# Nanobody substitutions against a bacterial PC4 domain protein

The target was a bacterial transcriptional coactivator p15 (PC4) C-terminal domain-containing protein.

Target sequence: MSESIDDLTVEYEENGQVILKELGKIVLSKGAWTTILFRYQEWKPQTSSYGPDKYVIRRYKKVGGEYRQQSKFTISSADQARKIVDALQTWIGEAGQEK

Starting nanobody, numbered sequentially along the chain: EVQLVESGGGLVQAGGSLRLFCAASGFTFDNYIDAWLRQAPGKRREWVADISSSGRTRYADSVKDRFTISRDNAKNTVSLQMNSLKPEDTAIYFCARDDDDYSRSNPKLIIASGYWGQGTQVTVSS

Co-folded model of the target and the binder:
Amino acid sequence: MSESIDDLTVEYEENGQVILKELGKIVLSKGAWTTILFRYQEWKPQTSSYGPDKYVIRRYKKVGGEYRQQSKFTISSADQARKIVDALQTWIGEAGQEK
Amino acid sequence: EVQLVESGGGLVQAGGSLRLFCAASGFTFDNYIDAWLRQAPGKRREWVADISSSGRTRYADSVKDRFTISRDNAKNTVSLQMNSLKPEDTAIYFCARDDDDYSRSNPKLIIASGYWGQGTQVTVSS
Repeated sequence: MSESIDDLTVEYEENGQVILKELGKIVLSKGAWTTILFRYQEWKPQTSSYGPDKYVIRRYKKVGGEYRQQSKFTISSADQARKIVDALQTWIGEAGQEK
Repeated sequence: EVQLVESGGGLVQAGGSLRLFCAASGFTFDNYIDAWLRQAPGKRREWVADISSSGRTRYADSVKDRFTISRDNAKNTVSLQMNSLKPEDTAIYFCARDDDDYSRSNPKLIIASGYWGQGTQVTVSS
């Protein structure tokens, strides 16, 4: 288990092979809850290559000195990510126009 | 808030038995795989056994035929019956849960992507 935010990762290695390769980590919030957005790829042994980008938002709570995952949401493709980004940017723009 | 709470650990003589229990709460989706992981002093956490939402089980070779994982969907609990215990079974045992889709093809992925409890100590004396 990880005791600091810097230790939190999606990267996983088995038998010398990195199975989940972490490509990015952005801490979205800290406090009672720590929310992190990860970008990663999964090793595909059938093609001996990494698959396309995937993203996951994980939320953690510190329990007994260690960060424990409490929820996650996987964004399984760049197309799904783009839809989320477009929607949020539209709504953020509407809130700014109302001011 | 999600919780996995393990119980049933303790000290036991080699050849003895223990039954571990895990209570799960706060999860909002229902297609889970549940697993027992363990971590011996100075070693990496390893997968021990898992059970799917439909009841399909898998076991690590080192515990096959000695350990039995089971699931009570009505109580949202998972248990591990451990028989013929050996000193090498000494570890902190963790209950873990993850989406079945992630761990179906490689159960060890639950170590990286799953939810875990705080663990319960099992000590097997020689």

All structures and outcomes here were computed, and they reflect predictions of interface quality that no experiment has checked.

## Round 1: D98L

The substitution D98L, in the nanobody's CDR3 loop, ranked lower than the start. It traded a negative charge for a hydrophobic side chain of similar size. Neither design could be placed reliably on the target, so no contacts explained the drop. The starting sequence remained the baseline, the best design so far.

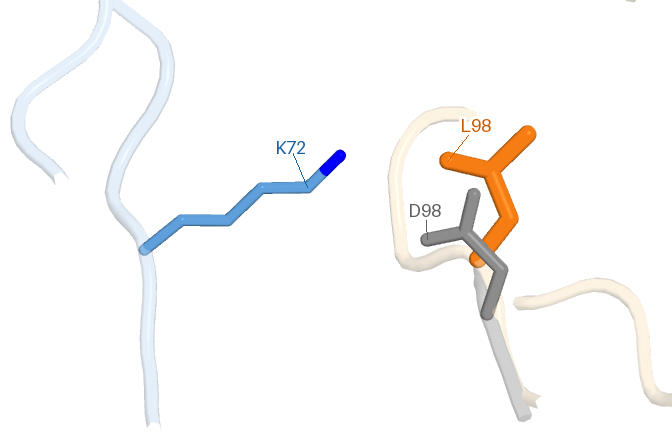
D98L with target Lys72, showing the old side chain in gray, the new one in orange and target residues in blue. Dashes in these pictures mark polar contacts in a single prediction; the description keeps to bonds found in a majority of the models.

## Round 2: Y102H/I111P/G114D

With Y102H/I111P/G114D in CDR3, predicted affinity decreased. Proline restricts the backbone, and replacing glycine removes further freedom, so the loop may have lost useful conformations. With no dependable binding position, that remained a guess, and the variant was dropped.

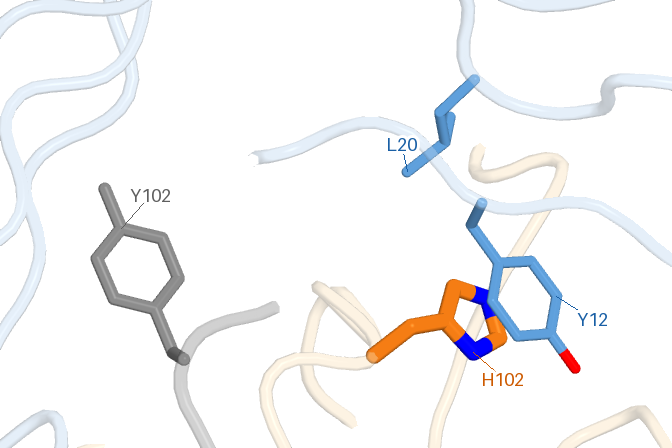
Y102H with target Tyr12 and Leu20, the old binder superimposed on the new pose.

## Round 3: Y102F/G114A/Y115R

Y102F/G114A/Y115R was predicted to be deleterious. CDR3 lost a hydroxyl, gained a methyl group and exchanged an aromatic ring for a positive charge. The complex remained too uncertain to show which change mattered, and the baseline stood.

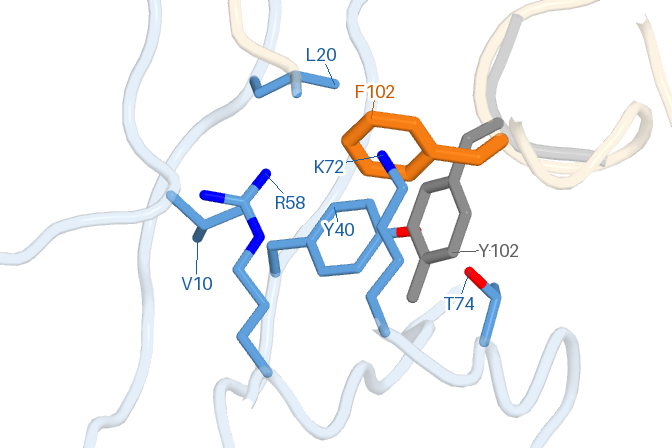
Y102F with target Val10, Leu20, Tyr40, Arg58 and Lys72, the old binder superimposed on the new pose.

## Round 4: K108A/I111E

The CDR3 pair K108A/I111E ranked about level with the baseline. Unlike the start, this variant adopted a defined position: binder Ala108 and Glu111 both rested against target Tyr12, and Glu111 also hydrogen-bonded to it. Tyrosine suits both partners, having a nonpolar ring and a polar hydroxyl, but these contacts brought no clear advantage and the pair was not kept.

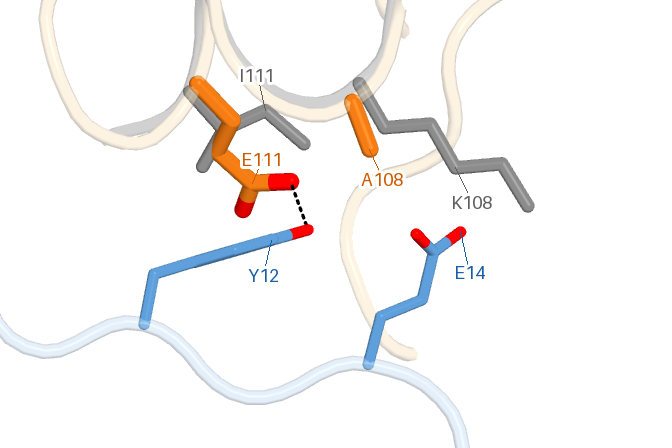
K108A/I111E with target Tyr12 and Glu14.

## Round 5: A112Q

A112Q was predicted to be neutral. Glutamine offered more reach and hydrogen-bonding capacity than alanine at this CDR3 position, but neither design had a trustworthy interface in which to identify partners. The baseline kept its alanine.

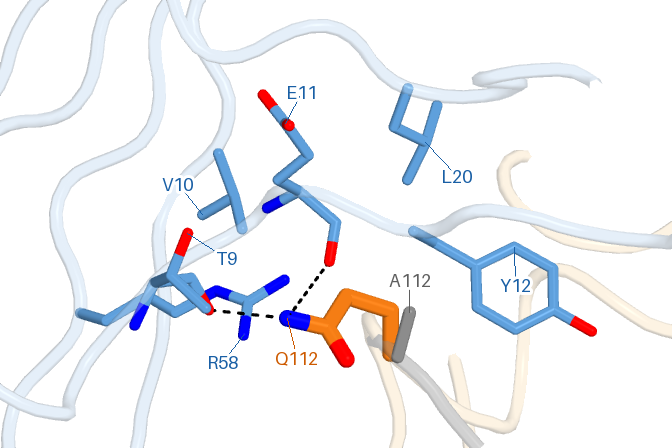
A112Q with target Val10, Tyr12, Leu20 and Arg58.

## Round 6: N106R/S113Q/Y115S

Computed binding went down with N106R/S113Q/Y115S. Two polar CDR3 side chains grew longer, one gaining a charge, while a large aromatic shrank to serine. The nanobody's placement was unresolved before and after, leaving the cause open. None of the three was retained.

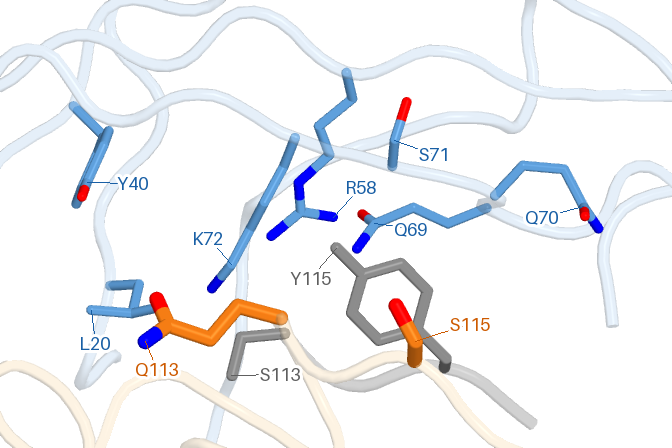
S113Q/Y115S with target Leu20, Tyr40, Arg58 and Gln69 through Lys72.

## Round 7: A112Y

A112Y ranked lower than the baseline and was discarded. A rigid ring may have been harder to accommodate at this CDR3 position than the flexible glutamine of round 5, although there was no reliable complex to support that reading.

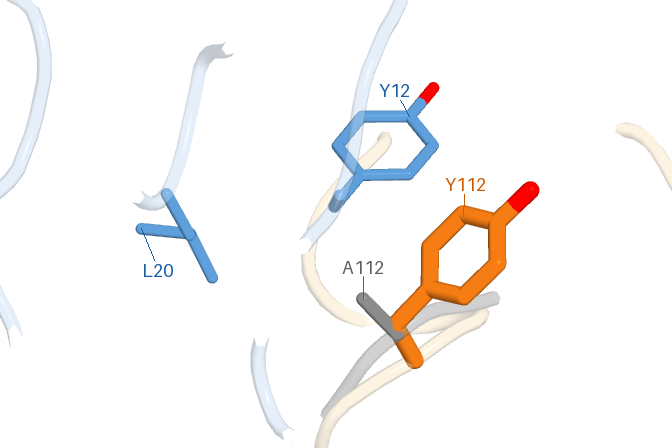
A112Y with target Tyr12 and Leu20.

## Round 8: N106R/K108V/S113L

Predicted affinity increased with N106R/K108V/S113L, which became the baseline. Where the start had no settled position, CDR3 now made definite contacts. Binder Arg106 formed a salt bridge with target Glu42 and a hydrogen bond to the backbone of target Trp43. Binder Val108 lay against target Tyr12 and Ile19. Binder Leu113 touched target Val10 and Leu20, while its backbone hydrogen-bonded to target Gln69 and Lys72.

Valine and leucine plausibly covered this nonpolar patch better than lysine and serine, which are costly to remove from water. The three substitutions arrived together, however, so none could be credited alone.

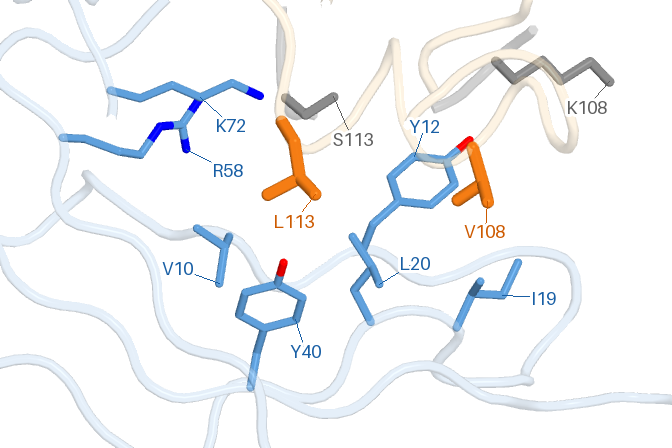
K108V/S113L with target Val10, Tyr12, Ile19, Leu20 and Lys72.

## Round 9: Y115R

Y115R sent computed binding sharply down. In the baseline, CDR3 Tyr115 lay along the target strand from Gln69 to Lys72 and hydrogen-bonded to the backbone of Lys72. With arginine, the complex was no longer well defined. Losing the broad ring and bringing a positive charge near target Lys72 could both have contributed. Tyrosine stayed.

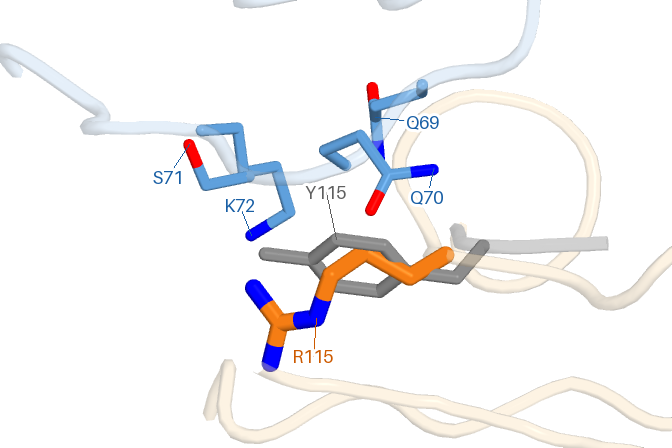
Y115R with target Gln69, Gln70, Ser71 and Lys72.

## Round 10: D98W/L109H/A112R

The CDR3 combination D98W/L109H/A112R was predicted to be deleterious and was set aside. Binder Asp98 had formed a salt bridge with target Lys72, binder Leu109 had contacted target Leu20, and binder Ala112 had sat against target Tyr12 and Leu20. The variant could not be positioned with confidence. It removed a charge pair and put polar groups at two nonpolar contacts, any of which might have hurt.

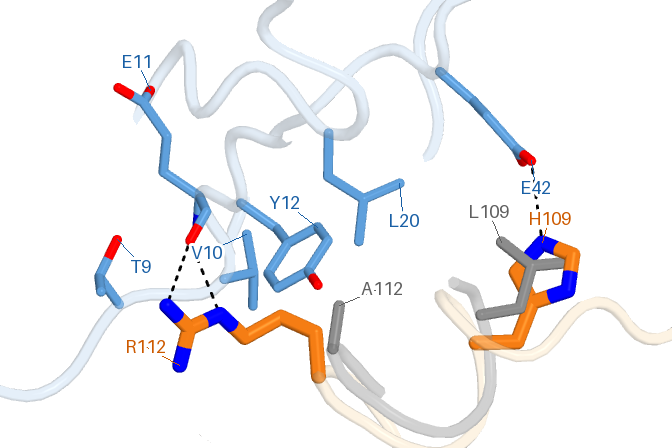
L109H/A112R with target Val10, Tyr12, Leu20 and Glu42.

## Round 11: D98K/A112P/Y115T

D98K/A112P/Y115T ranked far lower, leaving the baseline unchanged. The substitutions reversed the charge facing target Lys72, constrained CDR3 beside target Tyr12 and Leu20, and removed the ring lying along target Gln69 to Lys72. No credible binding mode remained. Round 9 suggested that losing binder Tyr115 might have been enough, but the effects were not separated.

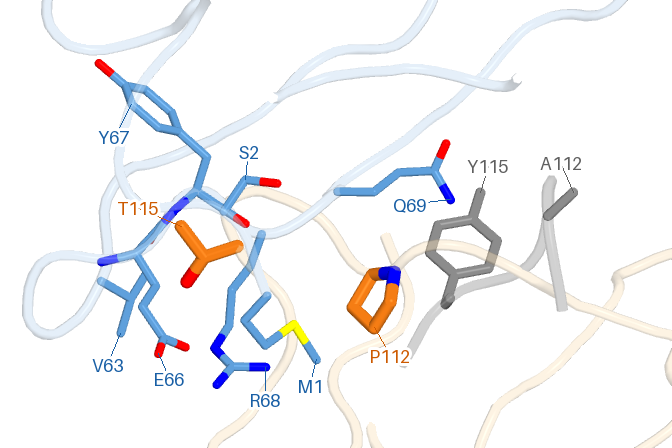
A112P/Y115T with target Met1, Val63, Tyr67, Arg68 and Gln69, the variant superimposed on the earlier design's pose.

## Round 12: R104D/P107R

R104D/P107R was predicted to be beneficial, and both CDR3 substitutions were carried forward. Binder Pro107 had made no consistent target contact, whereas Arg107 formed a salt bridge with target Glu14. Binder position 104 had no stable partner as either arginine or aspartate.

Neighboring contacts shifted too. Binder Val108 gained target Leu20, and binder Ala112 exchanged its packing against target Tyr12 for a backbone hydrogen bond to target Arg58. Binder Arg106 lost its links to target Glu42 and Trp43. The gain may therefore have reflected a resettling of the loop as well as the new charge pair.

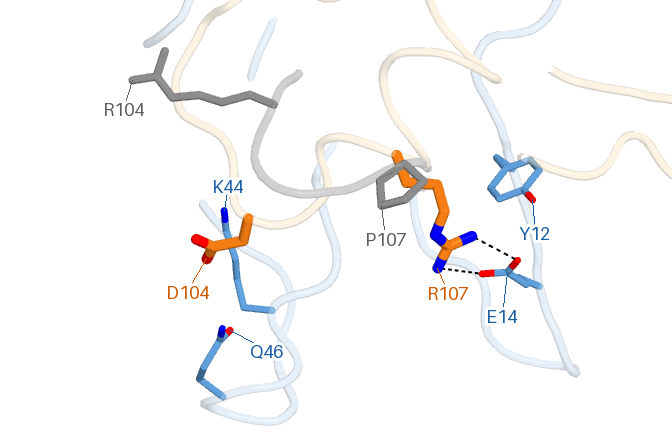
R104D/P107R with target Tyr12, Glu14, Lys44 and Gln46.

## Round 13: A112Y

On this baseline, A112Y decreased predicted affinity greatly. Binder Ala112 had fitted against target Leu20 with its backbone bonded to target Arg58, and the tyrosine variant had no reliable placement. Together with round 7, this suggested too little room for a ring where CDR3 ran close to the target. Alanine was retained.

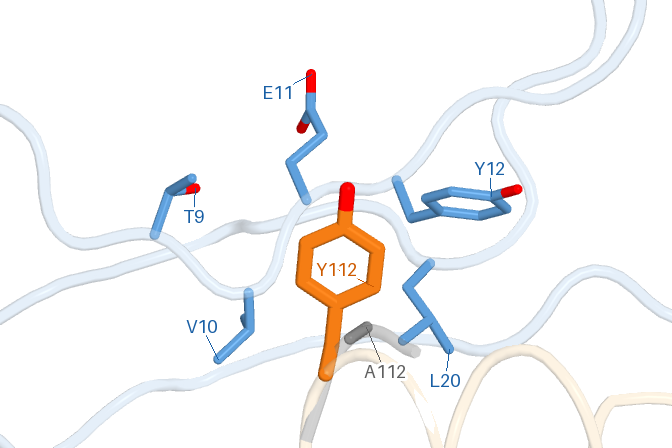
A112Y with target Thr9 through Tyr12 and Leu20.

## Round 14: D104P/V108K/L113S

Computed binding fell steeply with D104P/V108K/L113S, and the variant was rejected. Binder Val108 had covered target Tyr12, Ile19 and Leu20, while binder Leu113 had packed against target Val10, Leu20 and Tyr40. With the original lysine and serine restored, the interface became uncertain again. That fitted a need for hydrophobic side chains here, although proline at the noncontacting position 104 could also have distorted CDR3.

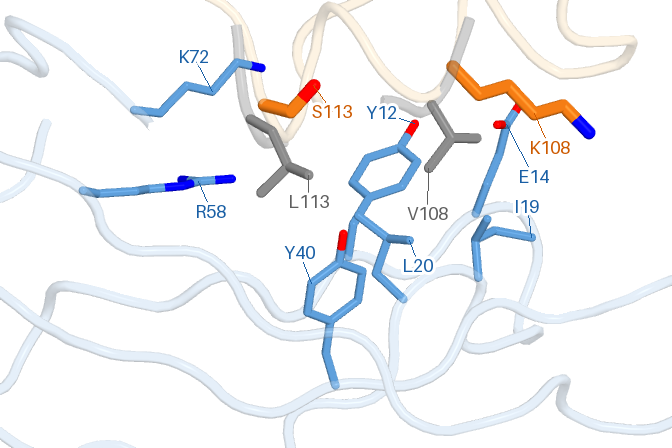
V108K/L113S with target Tyr12, Ile19, Leu20, Tyr40 and Lys72.

## Round 15: G114N

G114N was predicted to be strongly deleterious. The backbone of CDR3 Gly114 had hydrogen-bonded to target Gln69, and with asparagine the nanobody lost its defined position. Glycine fits tight spaces and allows unusual backbone angles, and either property may have been needed here. The baseline kept it.

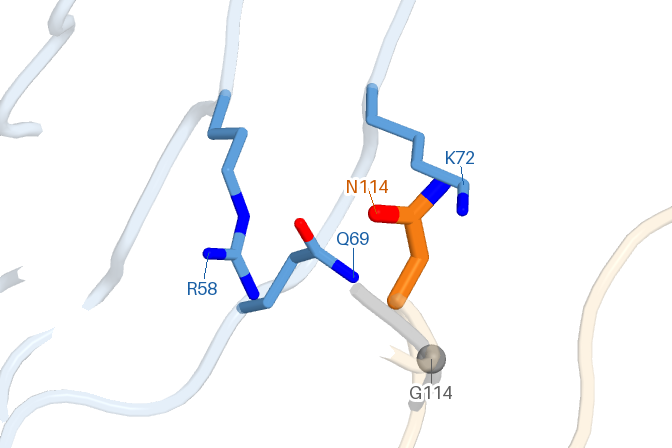
G114N with target Arg58, Gln69 and Lys72, the variant superimposed on the earlier design's pose.

## Round 16: S105L

With S105L, computed binding went up and the baseline advanced. CDR3 Ser105 had lacked a lasting contact, but leucine reached target Ile19 and Glu42. Elsewhere, binder Leu113 lost touch with target Leu20, and binder Gly117 lost a backbone hydrogen bond to target Arg68. As the only substitution, leucine earned the credit, probably by extending nonpolar coverage over target Ile19 and the carbon portion of Glu42.

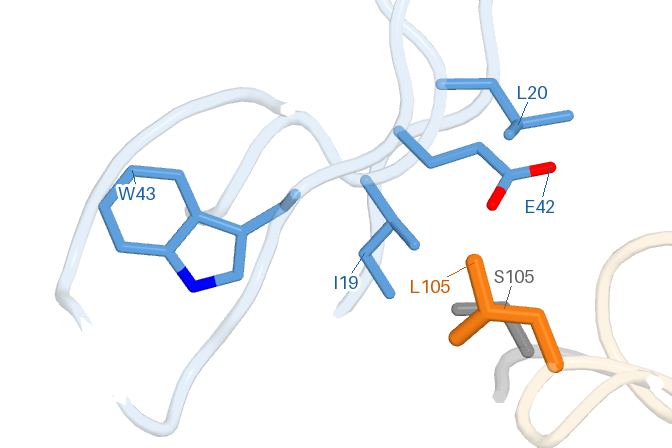
S105L with target Ile19, Leu20, Glu42 and Trp43.

## Round 17: V108I

V108I left predicted affinity essentially unchanged. Isoleucine met the same target residues as valine: Tyr12, Ile19 and Leu20. This CDR3 position apparently had room for an extra carbon but gained little from it, so valine remained.

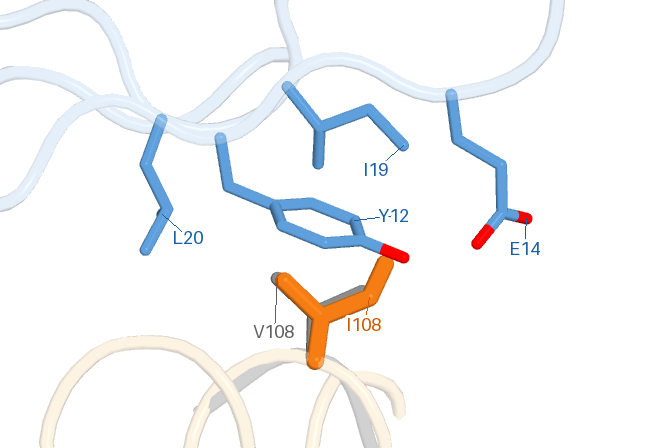
V108I with target Tyr12, Glu14, Ile19 and Leu20.

## Round 18: R56S/T57I/D101E

R56S/T57I/D101E ranked higher and became the baseline. Neither the two CDR2 positions, 56 and 57, nor CDR3 position 101 touched the target consistently before or after. Binder Gly117, in the framework, regained its backbone hydrogen bond to target Arg68. An indirect effect on loop shape was possible, but contacts at the substituted positions did not explain the gain.

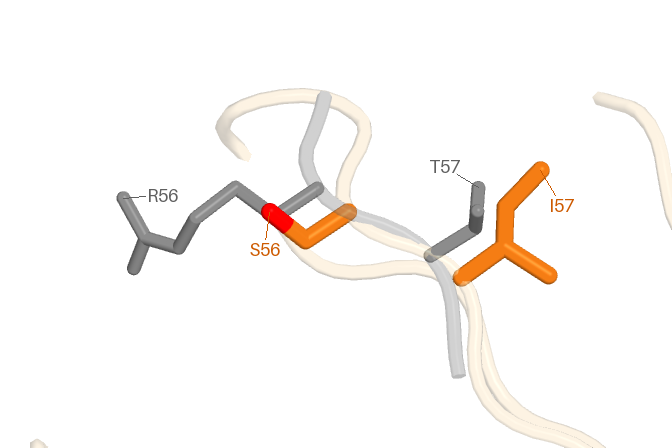
R56S/T57I, with no target residue close enough to be drawn.

## Round 19: L105A/L113F

A large decrease in predicted affinity followed L105A/L113F, which was not kept. Binder Leu105 had contacted target Ile19 and Glu42, and binder Leu113 had rested on target Val10 while its backbone bonded to target Gln69 and Lys72. The variant gave no dependable complex. Alanine may have been too short, phenylalanine too bulky, or both.

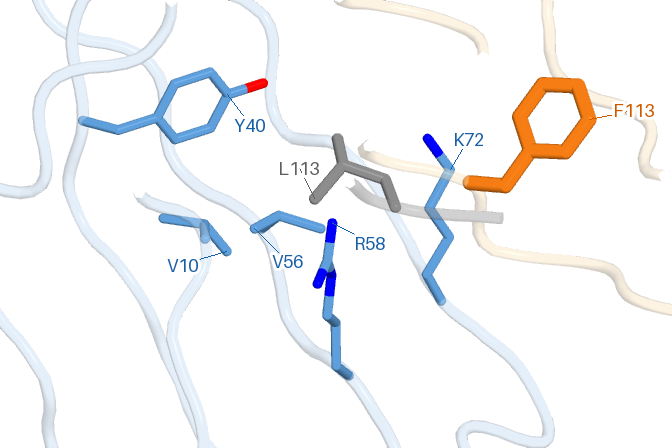
L113F with target Val10, Tyr40, Val56, Arg58 and Lys72.

## The final design and what the predictions favored

The best design came from round 18 and carried R56S/T57I/D101E/R104D/S105L/N106R/P107R/K108V/S113L. It ranked far higher than the start, with moderate confidence in its predicted interface.

Final sequence: EVQLVESGGGLVQAGGSLRLFCAASGFTFDNYIDAWLRQAPGKRREWVADISSSGSIRYADSVKDRFTISRDNAKNTVSLQMNSLKPEDTAIYFCARDDDEYSDLRRVLIIALGYWGQGTQVTVSS

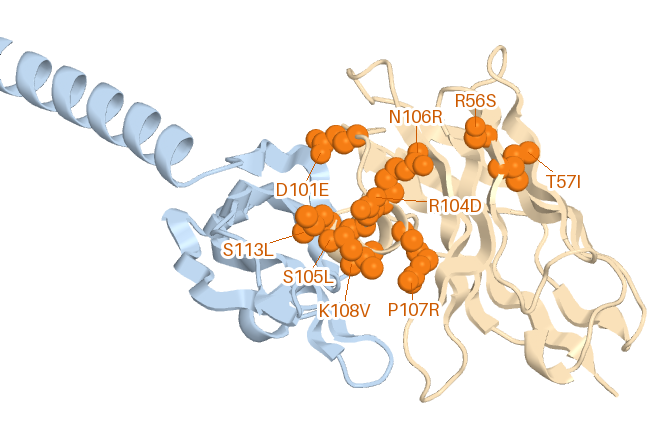
The whole final complex, with the target in pale blue, the binder in pale orange and side chains that differ from the start as orange spheres.

The predictions favored a CDR3 that covered target Val10, Tyr12, Ile19 and Leu20 with aliphatic side chains, supplied by binder Leu105, Val108, Leu109, Ile111 and Leu113. Isoleucine served about equally well at 108. They also favored a close backbone fit, with the binder's small Ala112 bonded to target Arg58, and its Leu113, Gly114 and aromatic Tyr115 following the target strand from Gln69 to Lys72.

Complementary charges completed the modelled interface: binder Asp98 paired with target Lys72, and binder Arg107 with target Glu14. The nanobody's framework residues Glu1 and Arg44 paired with target Lys61 and Glu13, respectively, though neither was varied.

The clearest things to avoid in the binder, each predicted to be deleterious alone, were tyrosine at 112, asparagine at 114 and arginine at 115. Combined substitutions argued more tentatively against losing the acid at 98, shortening Leu105, returning 108 and 113 to polar residues, or placing a ring at 113.